Mutating an antibody Fv against an alr0857 family protein

The target is an alr0857 family protein from an unclassified Chamaesiphon, or possibly one domain of it: MLKLTYSEFGLRLEQIDASLEQWVMQRTILALRISEPLYVQSGNASFLVPTAAVRASLDRSQMTCLPNPISFCYVDRDFYEVNIAGVWLAKNTDVCEGILAAELGDLAESAVYRLWESSQPQVPTYIAD

The starting Fv, with VH and VL each numbered sequentially from its first residue: VH: EVQLQQSGADLVKPGASVKLSCTASGFTITSLVIHWVKQRPEQGLEWIGRIIPKYGDTKYDPKFQGKATITTDTSSNTAYLQLSSLTSEDTAVYYCASRDRSIIDVLAYWGQGTSVTVSS VL: DIQMTQSPASLSASVGETVTITCRASGNDDDDVAWYQQKQGKSPQLLVYSTSNLADGVPSRFSGSGSGTQYSLKINSLQPEDFGSYYCQHVVDGIFTFGGGTKLEIK

The predicted pose of the binder on its target:
């Protein structure tokens, strides 16, 4: 499965060798055992990927939003938006922090992970005057 | 239908900064891409830059790099254009604009414009 | 670096005439030129997108054409409401570039 963590440090994507149902069940049981709030619902996660990376991965000259569980939406010449449907887990509904857990199959999950890597910001280069 | 409402006219002194606002209605700003356009008196349109509010990603025309800063506040559904170190060359009407969801690389919706006058 | 050269800079015409405005693109881009109308004291409005497609509500007397580096906006049978300024626009490397504009005035 894919695990997309939204925190104060930004978005982190991980590939986890687990089934979605088992992973979500284990987190829910833990939250109940320690009396911590956990909100579990259907949800979506999205991030920007470079347009060139999407076009290199797809055999189409023009892209539009495609339906779930994974879709690509043209934003501009620089970016597409990738959207992934899955299960959202959060401790608090007041902030946009939490985890999206999704199971897309090994090939699709690996492809999404590669697109995520291409979207990672470069370390800033400071030009001395 | 997207509607963009801009802040009122500003009269400012050289060397100061100004922050213009553009409030979206009909859609949440995180579903839009917000552009800013400059028009000097009796002159053409100049693209300044754009922001993708959902992600905070910005891009500027090189001519405005260091002059213009585009930000958003998603809680108020508002985009901002800040202009620094103002000179007489910054006297212009400033528009915010957005694309239609189905039409790429064009500015389909425009604010009413904000007049900025830089005078000593 | 990328320029849109628009001509003429101004044009005088009478109601009922046909006029053509041209743009030359200097970039290596797809056929994605847009045209905007701006009436005195108003915001620009989209007329044409993707070179030849009319925006919603634009009268059929407007037509766009072109390819490669040359593009045109044609206005058949001018109406009083058509007088104002016209701008072409394209996008190269994510940068929006406008033409210098054409002011269309009553003769």

Every structure and outcome here is a computed prediction, and none has been measured in the laboratory.

1. Is VH Y55K predicted to make this Fv a better binder? No, a far worse one. In the starting design, VH Tyr55 in CDR-H2 hydrogen-bonds to the target's Ser46 and Glu81 and rests against Phe47, Leu48 and Glu81, all strand residues. Lysine could in principle pair with that glutamate, but it lacks a broad, rigid ring. The variant cannot be placed on the target reliably, which suggests that a positive charge is no substitute for the tyrosine's fit.

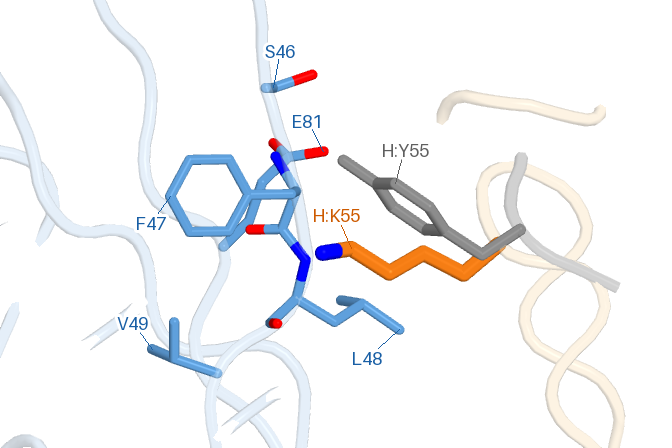
VH Y55K is overlaid on the earlier pose near the target's Ser46, Phe47, Leu48 and Glu81, with the old side chain gray, the new one orange and target residues blue. Dashes in these pictures mark polar contacts in a single prediction; the discussion ignores those that don't recur across predictions.

2. Would the VH D57F variant be preferred over the incumbent, the best design so far, for engaging the target? No; neither is predicted to bind appreciably better. VH Asp57, also in CDR-H2, lies against the target's Phe79. Phenylalanine keeps that contact and reaches Leu48 as well. A nonpolar ring seems well suited to such neighbors, so the contacts do not explain the lack of gain. The starting design stays.

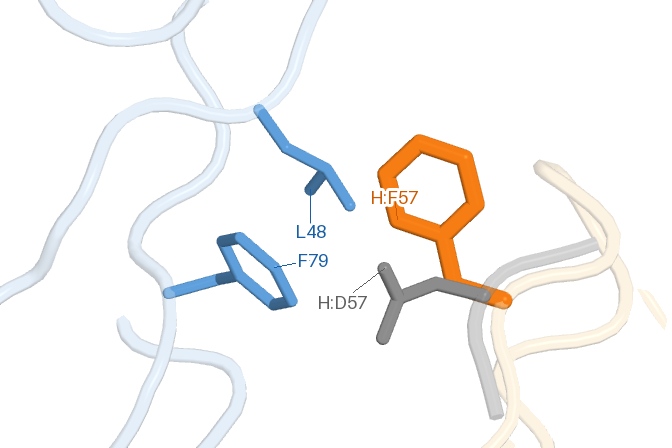
VH D57F is shown beside the target's Leu48 and Phe79.

3. Does VH I104Y weaken or strengthen the modelled grip on the target? It strengthens it. VH Ile104 in CDR-H3 leans on the target's Tyr74, and the new tyrosine does the same, perhaps offering a broader surface to that ring. The surroundings adjust too: VH Asp105 now also presses against Tyr74, while VH Arg99 loses its hydrogen bond to the Tyr74 backbone. The mutation is carried forward in the new incumbent.

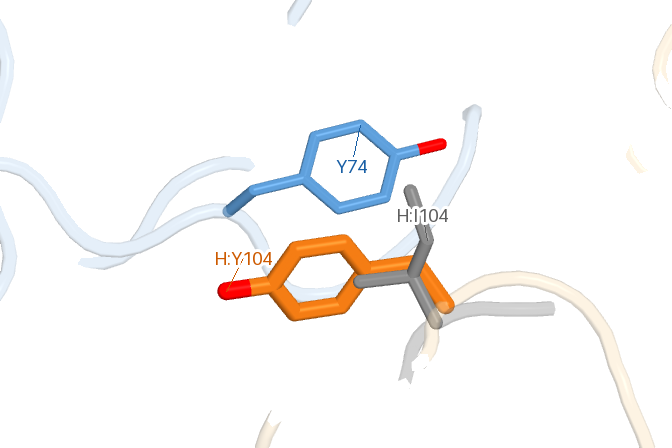
VH I104Y is shown with the target's Tyr74.

4. Does the variant with VH Y55S, VH D105Q and VL D29G hold on to the target more tightly? Seemingly not; its predicted grip loosens greatly, and no dependable pose emerges. Serine removes the ring of VH Tyr55. In the incumbent, VH Asp105 hydrogen-bonds to the target's Tyr74, and both it and VL Asp29 in CDR-L1 form salt bridges with Arg77 in a target loop. Glutamine and glycine cannot supply those negative charges. Any of these losses could matter, and this round does not separate them.

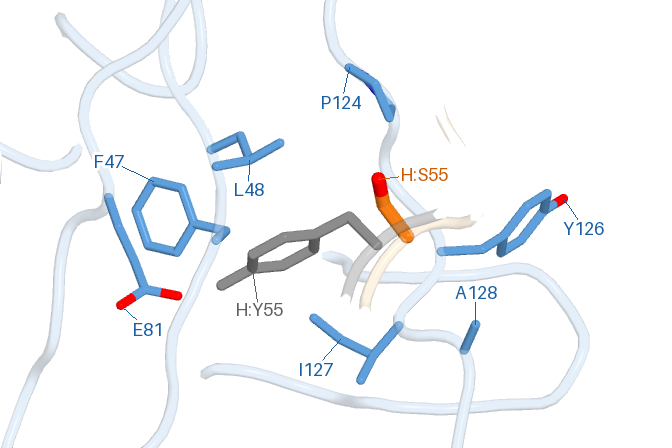
VH Y55S is overlaid on the earlier pose near the target's Phe47, Leu48, Glu81 and Tyr126.

5. Does predicted binding survive VH I52H, VH D57W and VL D29K intact? No, it weakens sharply, leaving the binding position uncertain. VH Ile52 in CDR-H2 sits against the target's Val75 and Phe79, a nonpolar patch that may suit histidine poorly. Tryptophan adds much bulk where VH Asp57 meets Phe79, and lysine puts a positive charge where VL Asp29 pairs with the target's Arg77. Crowding and repulsion are both plausible, but neither can be singled out.

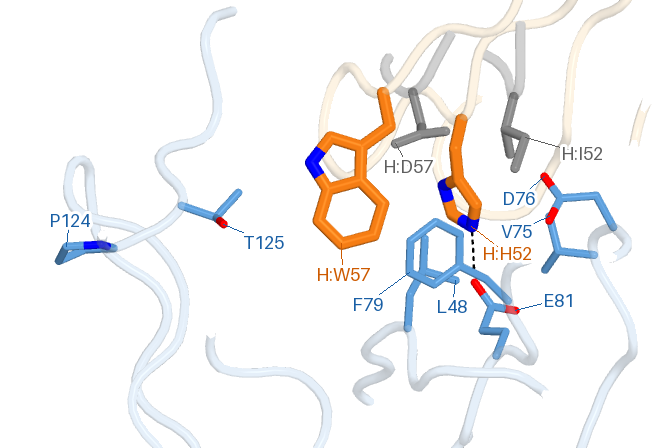
VH I52H and D57W are shown near the target's Leu48, Val75, Asp76 and Phe79.

6. Does VH V33W make the incumbent a better binder? No, a much worse one in the prediction, with no trustworthy arrangement of the complex. VH Val33 in CDR-H1 only grazes the target's Val75. A light contact need not mean spare room: tryptophan is probably too large here, crowding either the target or the neighboring antibody loops.

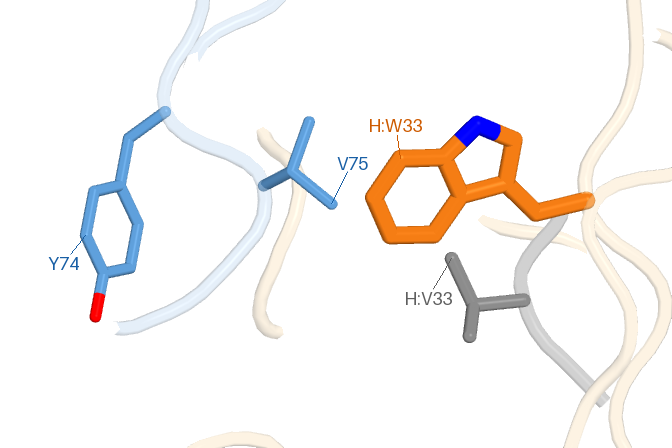
VH V33W is shown near the target's Tyr74 and Val75.

7. Would the variant with VH Y55W, VH Y104F and VL G94D be preferred for engaging the target? No, the incumbent is expected to bind far better, and the variant has no settled pose. Both VH mutations keep an aromatic ring but remove a hydroxyl. VH Tyr55 hydrogen-bonds to the target's Ser46 and Glu81, a geometry tryptophan is unlikely to copy, while VH Tyr104 rests on Tyr74. VL Gly94 in CDR-L3 lies just within reach of the target's Arg77 and Asp78, and an aspartate might be repelled by the latter. Each mutation's share of the loss is unknown.

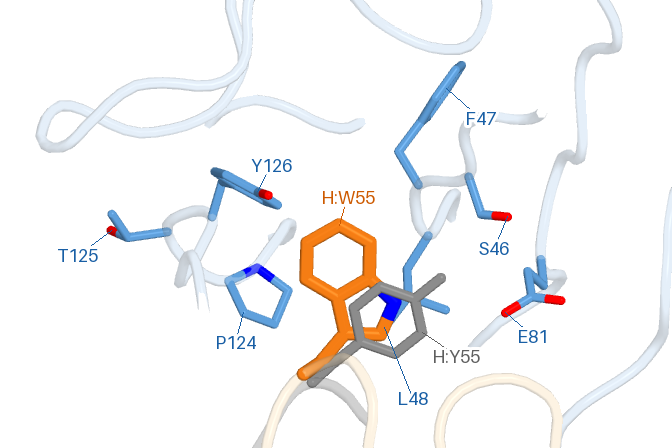
VH Y55W is shown near the target's Ser46, Phe47, Leu48 and Glu81.

8. Do VH I52L, Y104H and D105S weaken or strengthen the computed grip? They weaken it severely, and the Fv finds no convincing position. Leucine keeps the nonpolar character of VH Ile52 but presents a different shape to the target's Val75 and Phe79. Histidine offers Tyr74 a smaller ring, and serine gives up the charge that VH Asp105 directs at the target's Arg77. That lost salt bridge is a plausible cause, though it is not tested alone.

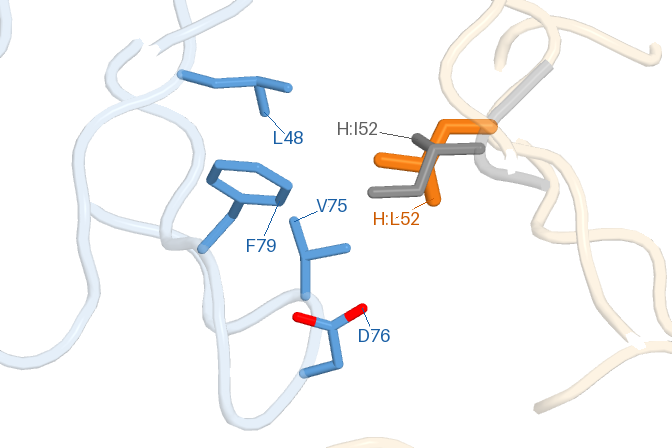
VH I52L is shown near the target's Leu48, Val75, Asp76 and Phe79.

9. Does the VL V91G variant hold on more tightly? Seemingly not; its modelled grip is far looser. In the incumbent, VL Val91 in CDR-L3 meets the target's Arg77 through both a backbone hydrogen bond and close packing. Glycine keeps the hydrogen bond and loses the packing. The valine side chain therefore appears important, whether by cradling the arginine or by steadying its own loop.

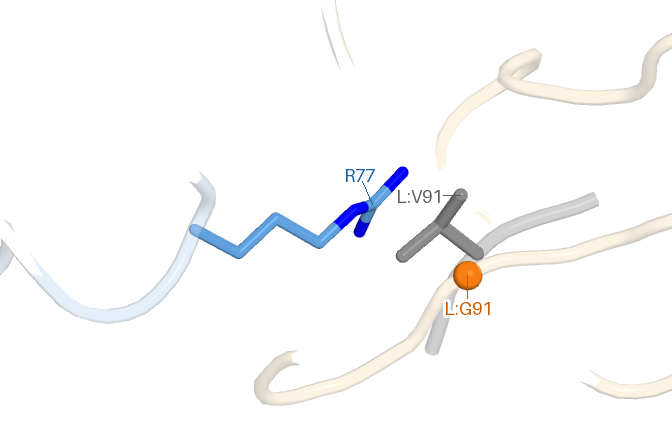
VL V91G is shown with the target's Arg77.

10. Does binding survive VH Y55V intact? No, it is predicted to fall steeply, and the complex becomes uncertain. Valine is nonpolar, which might suit the target's Phe47 and Leu48, but it is short and its side chain cannot hydrogen-bond to Ser46 or Glu81. Together with the lysine result, this suggests that the site rewards tyrosine's combination of reach, flat surface and polar tip.

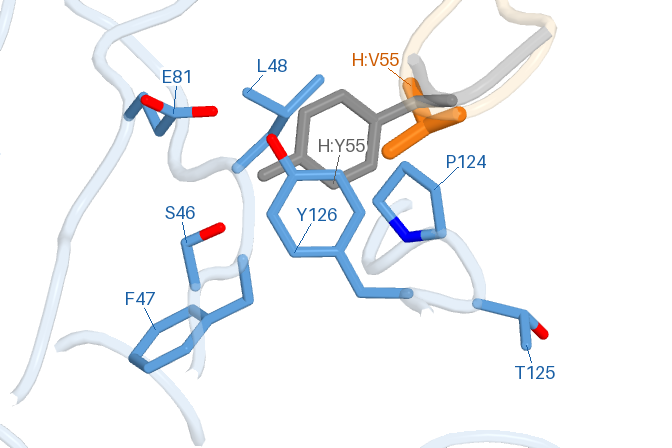
VH Y55V is shown near the target's Ser46, Phe47, Leu48 and Glu81.

11. Is VL D93W expected to make a better binder? No, a far worse one, without a reliable pose. VL Asp93 in CDR-L3 only brushes the target's Asp78, so the contacts do not explain the loss. A bulky tryptophan might disturb the loop that also carries VL Val91, but that is conjecture.

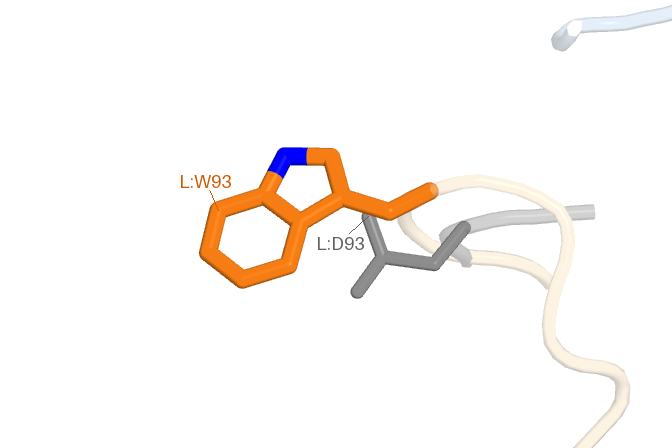
VL D93W is shown with no target residue near enough to be drawn.

12. Would the variant with VH D57V, VH Y104E and VL D32S be preferred over the incumbent? Yes, it is predicted to bind better. VH Val57 keeps the contact with the target's Phe79, now with a nonpolar side chain. VH Glu104 still lies against Tyr74 and adds a salt bridge to Arg55 in a target helix, while VH Arg99 regains its hydrogen bond to the Tyr74 backbone. VL Ser32, like the aspartate before it, scarcely reaches the target's Arg77. The new charge pair is an appealing explanation, but the gain belongs to the three mutations together, and all enter the new incumbent.

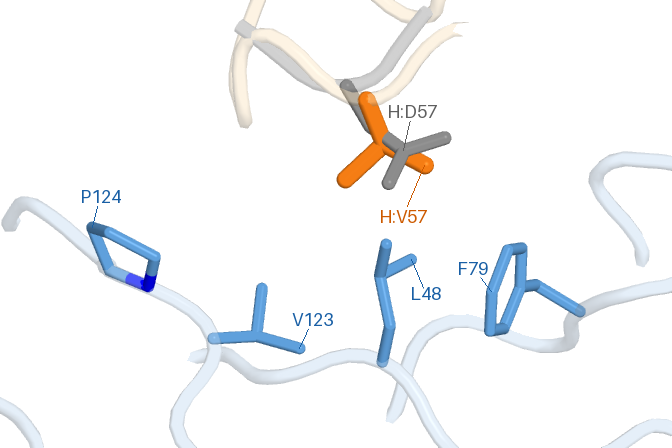
VH D57V is shown near the target's Leu48, Phe79, Val123 and Pro124.

13. Does VH Y55S, on its own, weaken or strengthen the predicted grip? It weakens it greatly. In this incumbent, VH Tyr55 keeps its bonds to the target's Ser46 and Glu81 and its packing on Phe47, Leu48 and Glu81, and also touches Val123 and Thr125. Serine loses all of these and meets Tyr126 instead. VH Val57 picks up the target's Pro124, while VH Lys59 stops packing against Asp78. A hydroxyl without the ring to position it seems insufficient, and the incumbent stands.

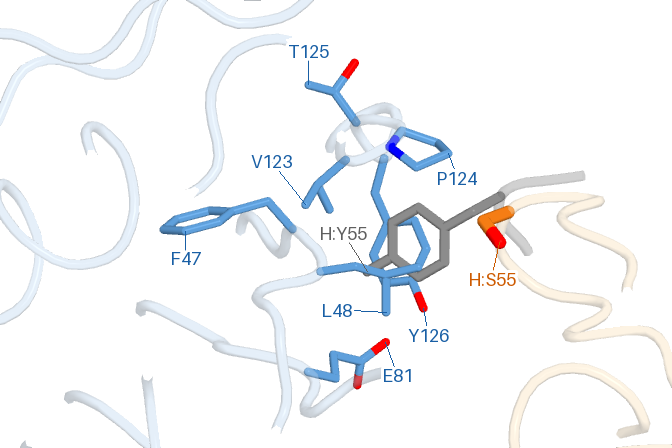
VH Y55S is shown near the target's Phe47, Leu48, Glu81 and Tyr126.

14. Does the variant with VH R99W, E104F and D105F hold on more tightly? Seemingly not; its computed grip slackens drastically, and no credible pose remains. In the incumbent, VH Arg99 hydrogen-bonds to the backbone of the target's Tyr74 and Val75, VH Glu104 pairs with Arg55, and VH Asp105 bonds to Tyr74 and pairs with Arg77. Bulky aromatic side chains probably cannot replace this polar network, although their separate effects are unknown.

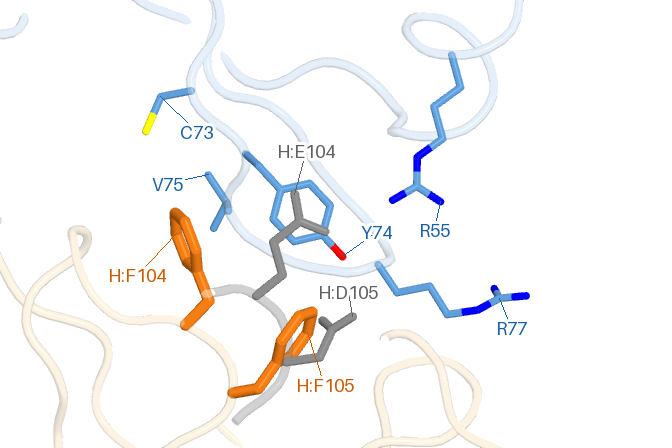
VH D105F and E104F are shown near the target's Arg55, Tyr74, Val75 and Arg77.

The best design overall comes from round 12. It differs from the start by VH D57V, VH I104E and VL D32S, and is predicted to bind far better, with a confidently modelled interface.

Its sequence: VH: EVQLQQSGADLVKPGASVKLSCTASGFTITSLVIHWVKQRPEQGLEWIGRIIPKYGVTKYDPKFQGKATITTDTSSNTAYLQLSSLTSEDTAVYYCASRDRSIEDVLAYWGQGTSVTVSS VL: DIQMTQSPASLSASVGETVTITCRASGNDDDSVAWYQQKQGKSPQLLVYSTSNLADGVPSRFSGSGSGTQYSLKINSLQPEDFGSYYCQHVVDGIFTFGGGTKLEIK

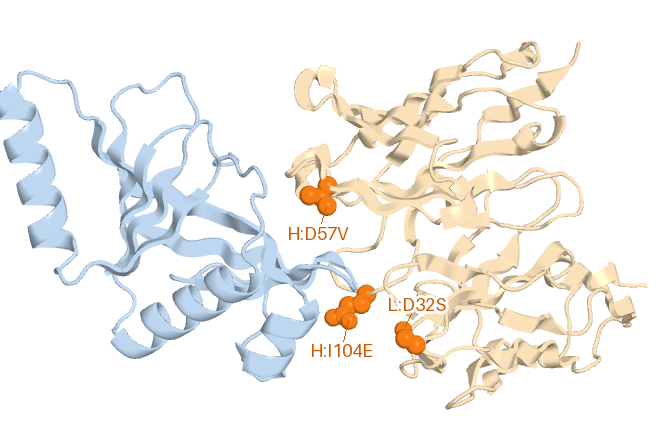
The whole final complex has the target in pale blue, the Fv in pale orange and the side chains that differ from the start as orange spheres.

What does this target want from a binder? The predictions favor tyrosine at VH 55, packed against the target's Phe47 and Leu48 and bonded to Ser46 and Glu81, and valine at VL 91 against Arg77. These have the clearest support from single mutations. Nonpolar VH Ile52 and Val57 cover the target's Phe79, though phenylalanine at VH 57 brings no gain. VH 104 needs a side chain that lies along the target's Tyr74: tyrosine improves on isoleucine, and the best design's glutamate also reaches Arg55.

Around these contacts, the favored design matches charges. VH Asp105 and VL Asp30 pair with the target's Arg77, VH Arg50 with Asp76 and Asp78, VH Lys59 with Asp78, and VH Lys54 with Glu81, while VH Arg99 holds the backbone of Tyr74 and Val75. None of these binder residues is tested singly. The predictions argue against replacing VH Tyr55, stripping the side chain from VL 91, putting tryptophan at VH 33 or VL 93, and trading the charged residues of CDR-H3 wholesale for aromatic ones.